# Fitting a helical minibinder to a Streptomyces NTF2 family protein

The site on this nuclear transport factor 2 family protein from Streptomyces posed a problem of mixed chemistry. Its helices, strands and loops set aromatic and aliphatic side chains among polar and charged ones, so a binder had to cover greasy surface without stranding groups that need water or a partner.

Target sequence: MPAAHALSMSSSTGGRGRDVSPRAAGTPCHSFHHDRNPMSETPGPDGSDRSAILGLLTAYVFGLDHRDFTSVASVFTEDAEVENVFDAYLAEGTQFSGLTTGGSAVADGARQLFRSLDATQHLLGAQTVEFTDAGAHASTQIVAHHHRGGRYYHTGGTYEDDLVRAADGWRISRRTLRIHWTTGSPDVFLSS

Starting binder, 85 residues: SEEIVEELEEKYKEKLKIVRAKLEEIKDDEEYEEIEEIIDLIEEQADELDDADSDEKAGAFYMLNFLLGLVYRRIMLRLKAAEDS

Backbone model:
């Protein structure tokens, strides 16, 4: 049994993700553009979308920590694919790929784990977002904490998310959790 | 949903074989027995899933696959430490 959402889970080191808006159509000197977007009084489309995408990930990690597994599952598309990648030293065969659950397997796994843990805390860090014609890609740092009876298991890594704009908002269509470091013992998640 | 469970369970079985084989590369390591016990607990949880419904199985096998990845990473770190000493 993995860390809380943890195996979907949170890990990041050094998320020097970049803020990749749609290509600034601008030149190297953006301050002198005379053909600016007429939406200057409100955040541009990219600004509102970045806030919405961050809000989606915020709902995800708060869902985990507050035991709101409906919110955890809801951030994914129905057919979302989820993959877990372990950094250096791991063979390709340890990757988890091809999962089509809309997040239900992730939510169900996390629910089982919450029964045994005293506390979790999932901290989002730096984020970059690249917009495309088909949607967006977000790279978001994550550090996750898991406690049980004085024992612990913590992870650092990156969520690499492909997102689509559905009728009712952004949703994650593919999530790769890239784990960069761990500390403690995964036995906190196991019943014995 | 049944297809998803079958895929995750098959991947779990494949990863379990890989992890147990890799563990034997550190059989003299001071952490060998602790890691073996963790793997045994993972397999025990998998064995208890025979009577679970499909939704519970999908989540459980997703998480067991992830745990095996973490154990594999821990074994690889032990191998690296042995090379450096």
């Amino acid at each position: 049994m993995p860390a809380a959402h943890a195996l979907s889970m949170s890990s990041s080191t050094g998320g020097r993700g970049r803020d990749v808006s749609p290509r600034a159509a601008g030149t190297p000197c953006h301050s002198f553009h005379h053909d600016r977007n007429p939406m200057s009084e409100t955040p541009g489309p990219d600004g509102s979308d970045r806030s919405a995408i961050l809000g989606l990930l915020t709902a995800y990690v708060f869902g985990l920590d507050h035991r709101d597994f409906t919110s955890v599952a809801s951030v994914f598309t129905e057919d979302a694919e989820v993959e877990n990648v372990f950094d250096a030293y791991l063979a390709e065969g340890t990757q988890f790929s091809g999962l089509t659950t809309g997040g239900s397997a992730v939510a169900d796994g996390a629910r089982q784990l919450f029964r045994s843990l005293d506390a979790t805390q999932h901290l989002l860090g730096a984020q970059t977002v690249e917009f495309t014609d088909a949607g967006a890609h977000a790279s978001t740092q994550i550090v996750a904490h898991h406690h049980r009876g004085g024992r612990y298991y913590h992870t650092g890594g990156t969520y690499e998310d492909d997102l689509v704009r559905a009728a009712d908002g952004w949703r994650i269509s593919r999530r790769t959790l890239r784990i960069h470091w761990t500390t403690g013992s995964p036995d906190v998640f196991l019943s014995s | 949903s049944e297809e998803i469970v079958e895929e995750l369970e098959e991947k779990y079985k494949e990863k379990l074989k890989i992890v147990r084989a890799k563990l034997e590369e550190i059989k003299d390591d001071e952490e060998y027995e602790e890691i073996e016990e963790i793997i045994d607990l993972i397999e025990e949880q998998a064995d208890e899933l025979d009577d679970a419904d499909s939704d519970e199985k999908a989540g459980a096998f997703y998480m067991l696959n992830f745990l095996l990845g973490l154990v594999y990473r821990r074994i690889m770190l032990r191998l690296k430490a042995a090379e450096d000493s």

All structures and binding outcomes here were computed predictions, not measurements. Each design was made from the best so far, the incumbent, and compared with it.

## Design 1: L67D and M76F

L67D with M76F, both in binder helix 3, was predicted to be very harmful. L67 had rested on target F189 and M76 on target L90, but the edited binder could not be placed reliably. A carboxylate facing an aromatic ring seemed the likelier culprit, though neither edit was tested alone.

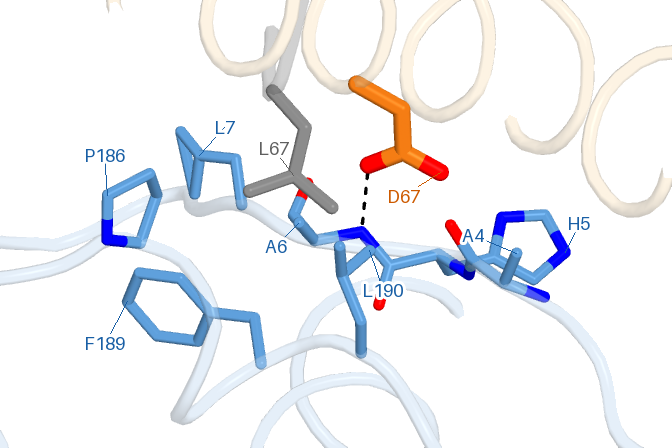
L67D (old side chain gray, new orange), with target residues including L7, F189 and L190 in blue. In every panel, a dashed line is a polar contact in that particular model; the text counts only contacts that most of the models share.

## Design 2: F66Q and K80R

F66Q and K80R, also in helix 3, were expected to reduce affinity sharply. F66 had nestled among target P2, L7, N84, F86 and I179, whereas glutamine offered only a hydrogen bond to N84, probably poor compensation for a buried ring. At 80, contact with target Y89 loosened.

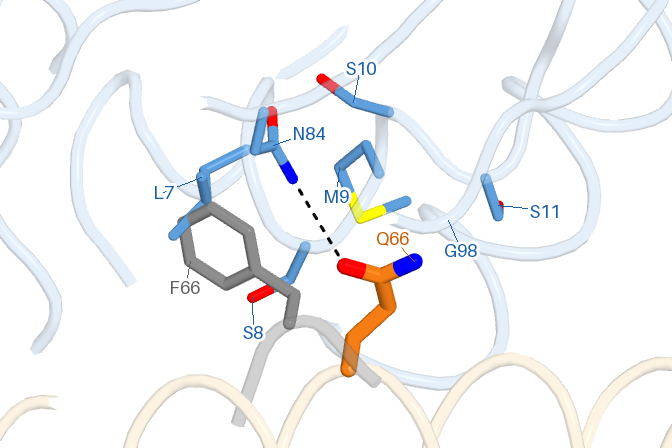
F66Q, with target residues including L7, M9 and N84.

## Design 3: L8I, K15R and F66M

Combining L8I, K15R and F66M was predicted to be very harmful. In helix 1, I8 reached target T100, while R15 lay against F96 and hydrogen-bonded to the Q95 and S97 backbone. Methionine at 66, however, lost target L7, F86 and I179, suggesting that hydrophobicity without the ring's shape was insufficient.

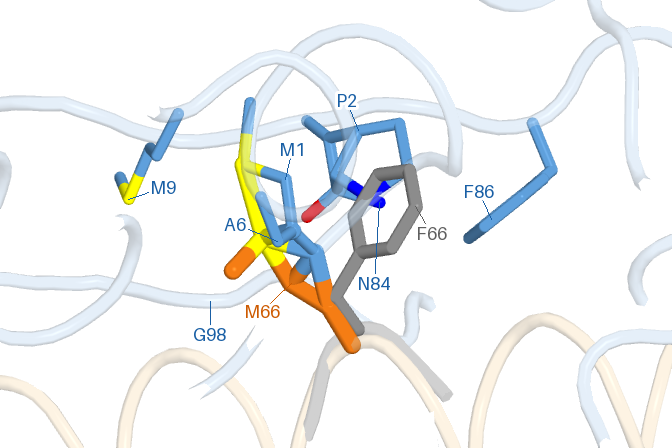
F66M, with target residues including P2, A6, N84 and F86.

## Design 4: Y62L and M63T

The helix 3 edits Y62L and M63T were expected to reduce affinity greatly. Position 62 traded target V82 and V106 for T100 and A105. Position 63 left target M1 and P2 to hydrogen-bond with the G109 and L113 backbone. The smaller side chains' new contacts apparently did not replace the old.

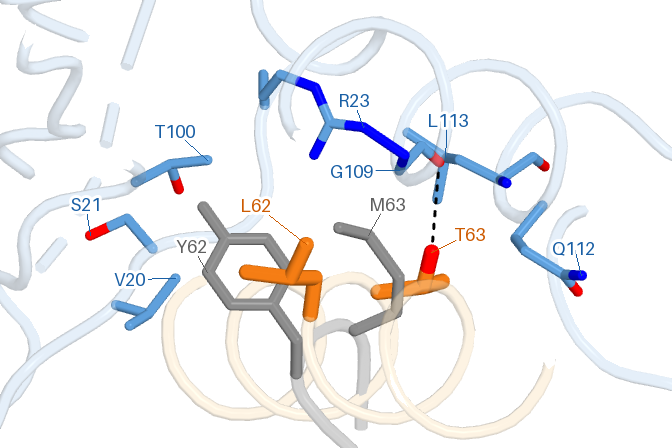
Y62L and M63T, with target residues including T100, G109 and L113.

## Design 5: E56Y and K80M

E56Y with K80M was predicted to be harmless but no advance, so the incumbent stayed. Early in helix 3, E56 had grazed target D108, while tyrosine lay against Q112 and hydrogen-bonded to it. At the far end, M80 let go of target Y89. Gain and loss may have cancelled.

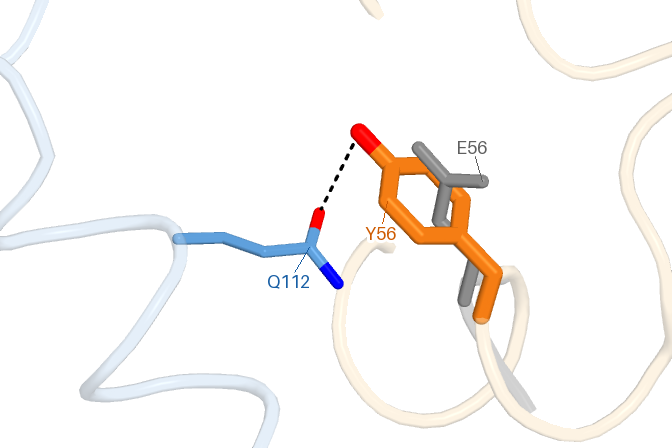
E56Y, with target Q112.

## Design 6: I42K and L77D

I42K and L77D were predicted to be harmful. In helix 2, I42 had covered target L190, whereas lysine merely brushed F189, and binder L41 lost L190 too. In helix 3, aspartate kept little of leucine's contact with target Y89. Both edits put charge where nonpolar packing had been, a plausible cost.

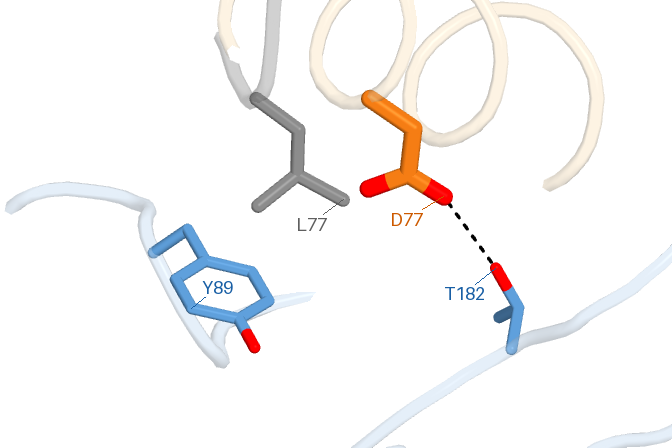
L77D, with target Y89 and T182.

## Design 7: I42V and K80R

I42V with K80R was expected to leave affinity about unchanged and was not kept. Valine still covered target L190, and R80 skimmed Y89 and L90. Position 42 seemed to tolerate a smaller hydrophobe, and the tolerance of K80R pointed to F66Q as the trouble in design 2.

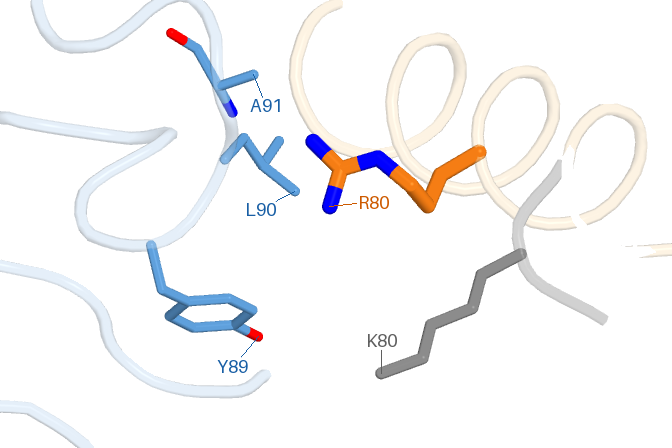
K80R, with target Y89, L90 and A91.

## Design 8: D55E, G59A and Y62R

Together, D55E, G59A and Y62R in helix 3 were expected to reduce affinity. A59 settled against target D108, but the longer E55 brought its negative charge close to that same carboxylate, probably unfavorably. R62 gave up target V82 and V106 for glancing contact with T100 and A105.

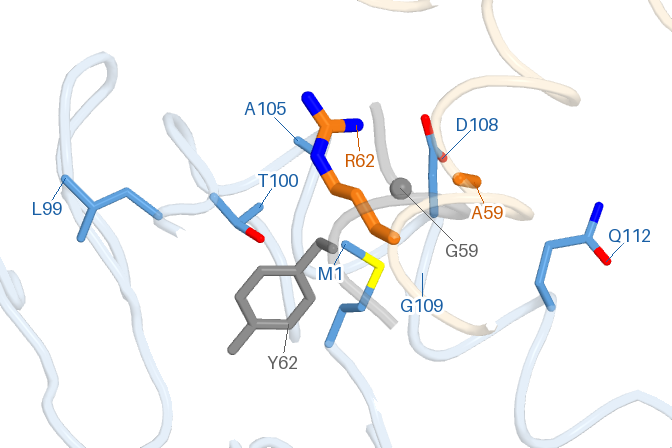
Y62R and G59A, with target residues including T100, A105 and D108.

## Design 9: L8A, G59K and Y72L

L8A, G59K and Y72L were predicted to be severely harmful. K59 formed a salt bridge with target D108, but the binder shifted and its Y62 lost target V82 and V106. Position 8 stayed off the interface, and 72 lost a faint contact with target T94. Replacing glycine with a long side chain may have unseated the helix.

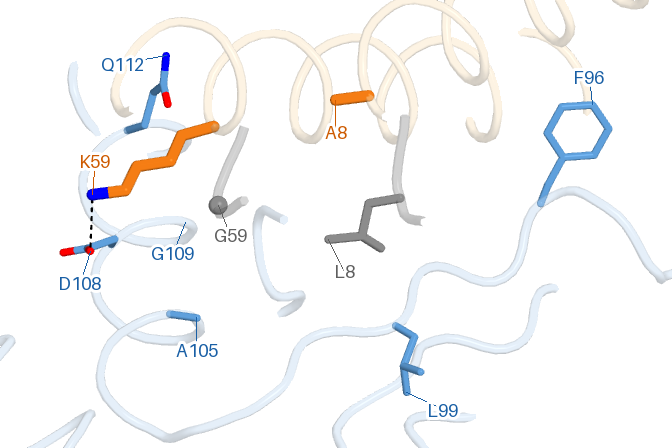
G59K and L8A, with target residues including F96, A105 and D108.

## Design 10: K15V, M63V and G69W

A large reduction in affinity was expected from K15V, M63V and G69W. V15 met target F96, V63 moved to Q112 and L113, and W69 reached S8, N84, F86 and F96. Yet the binder moved, separating its F66 from target F86 and its Y62 from V82 and V106. The bulky indole perhaps displaced existing packing.

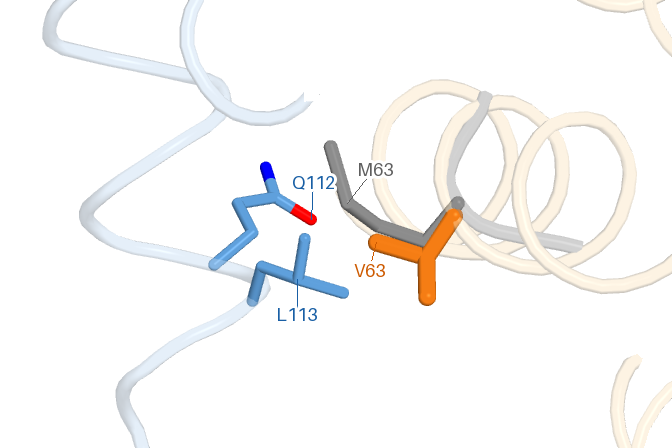
M63V, with target Q112 and L113 and the old binder laid onto the new pose.

## Design 11: E56Q, Y62F and L67F

E56Q, Y62F and L67F were predicted to be very harmful. The Q56 backbone hydrogen-bonded to target Q112, F62 kept V82 while exchanging V106 for T100, and F67 added L113 and L190 to F189. These contacts did not explain the loss.

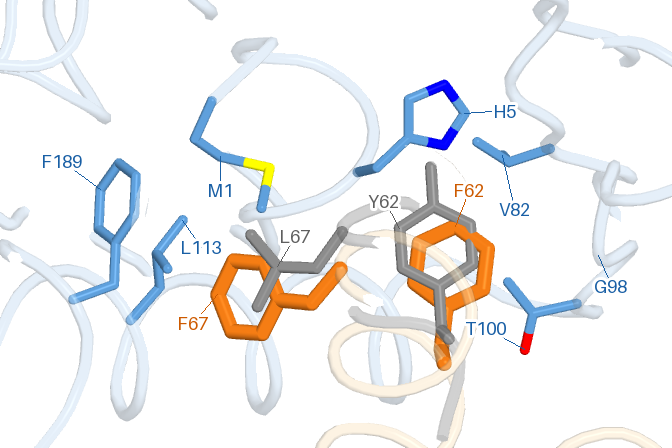
Y62F and L67F, with target residues including V82, T100, L113 and F189.

## Design 12: K15L, Y62R and R73L

K15L, Y62R and R73L were expected to reduce affinity steeply. L15 leaned on target F96, while R62 only skirted L99 and T100. In helix 3, L73 left target L90 for I179, W181 and T182 but could not reproduce arginine's hydrogen bond to the H180 backbone, possibly an important anchor.

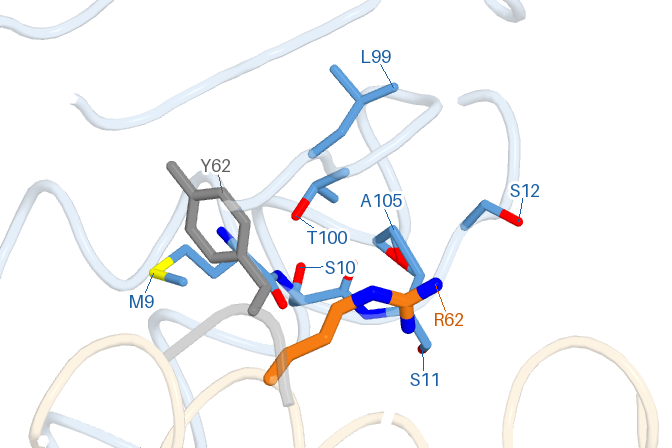
Y62R, with target residues including L99, T100 and A105.

## Design 13: Q45E and N65I

Q45E with N65I was predicted to be helpful, and this design became the incumbent. In helix 2, Q45 had hovered by target F189, L190 and S191, whereas glutamate formed a salt bridge with R115. In helix 3, I65 gained only light contact with target F96. The charge pair was the likelier contributor, although the edits were not separated.

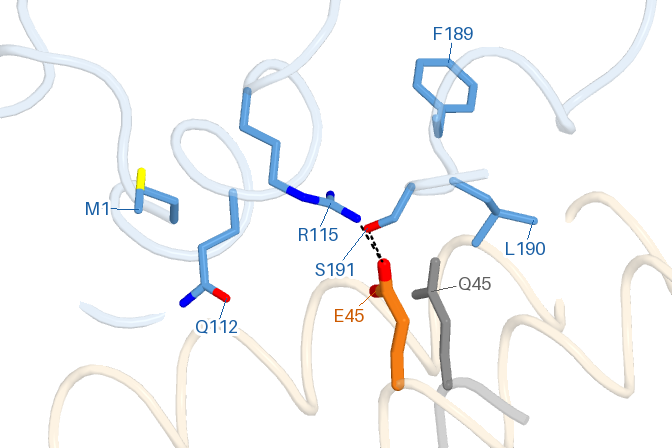
Q45E, with target residues including R115, L190 and S191.

## Design 14: D55R, Y62R and M63A

Added to that incumbent, D55R, Y62R and M63A were expected to enhance affinity, and all were carried forward. Reversing the charge at 55 gave a salt bridge to target D108. R62 rested on target A105, surrendering tyrosine's packing with V82, T100 and V106 and its hydrogen bond to N84. M63 had by now lain against target G109, Q112 and L113, and alanine retained the latter two.

Y62R had also appeared in two losing designs, so its companions probably mattered. The contrast with design 8, where position 55 faced D108 with like charge, suggested a role for electrostatics without isolating it.

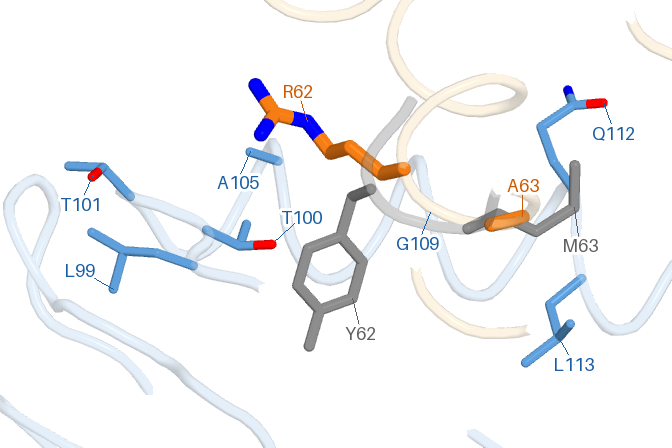
Y62R and M63A, with target residues including A105, Q112 and L113.

## Design 15: E25K and K80R

E25K with K80R was predicted to be harmless, with no gain to displace the incumbent. Position 25 in helix 1 made no lasting target contact with either charge. Position 80 merely moved its slight contact from target Y89 to L90 and A91.

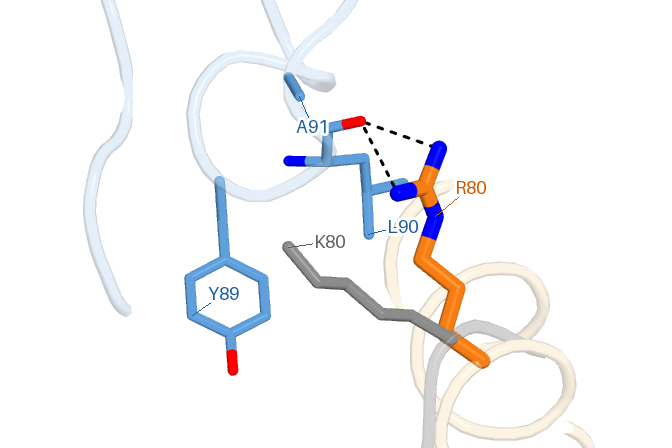
K80R, with target Y89, L90 and A91.

## Design 16: E37R and K80R

Little change in affinity was expected from E37R and K80R, and neither was kept. R37 in helix 2 made a new salt bridge with target D187, and R80 settled against L90. Binder E34 also came close to D187, however, and that repulsion may have offset the gain.

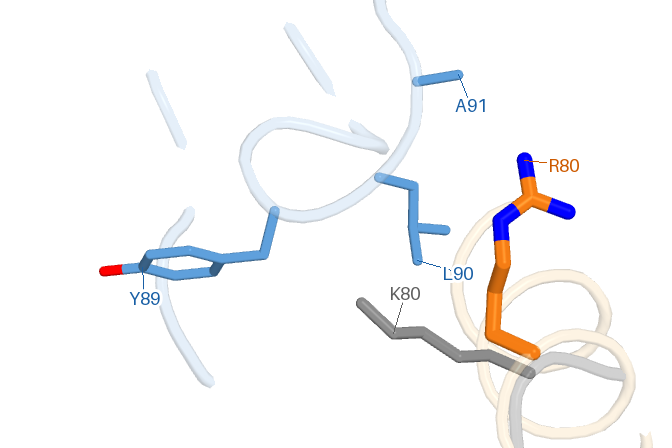
K80R, alongside target Y89, L90 and A91.

## The final design and the target's preferences

The best overall was design 14, carrying Q45E, N65I, D55R, Y62R and M63A. It was expected to bind better than the start, and its interface was predicted with confidence.

Final sequence: SEEIVEELEEKYKEKLKIVRAKLEEIKDDEEYEEIEEIIDLIEEEADELDDADSREKAGAFRALIFLLGLVYRRIMLRLKAAEDS

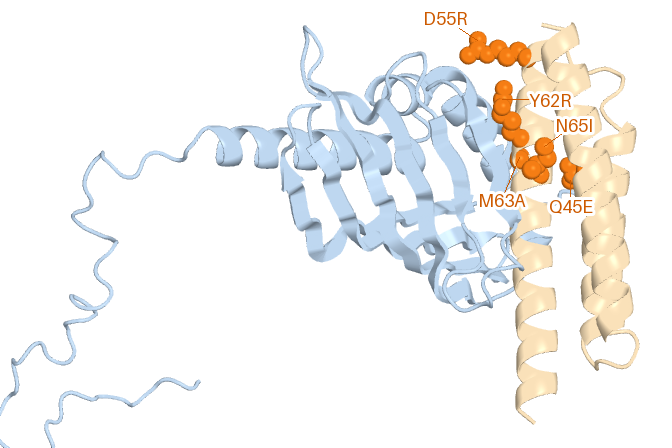
The whole final complex, target pale blue and binder pale orange, with side chains changed from the start as orange spheres.

The predictions favored an interface carried by binder helix 3: phenylalanine at 66 against target N84, F86, L113 and I179, leucine at 67 against L113, F189 and L190, and arginine at 73 bonding to the F86 and H180 backbone. Aliphatic side chains at binder 41 and 42 covered target L190, at 70 met F86 and Y153, and at 76 and 77 covered L90.

Around that core, the predictions favored complementary charges, with an acid at binder 45 facing target R115 and a base at 55 facing D108. In that setting, arginine at 62 and alanine at 63 were accommodated. On the evidence of combined edits, they disfavored removing the ring at 66, putting charge at 42, 67 or 77, and replacing the glycines at 59 or 69 with large side chains, even when new contacts appeared.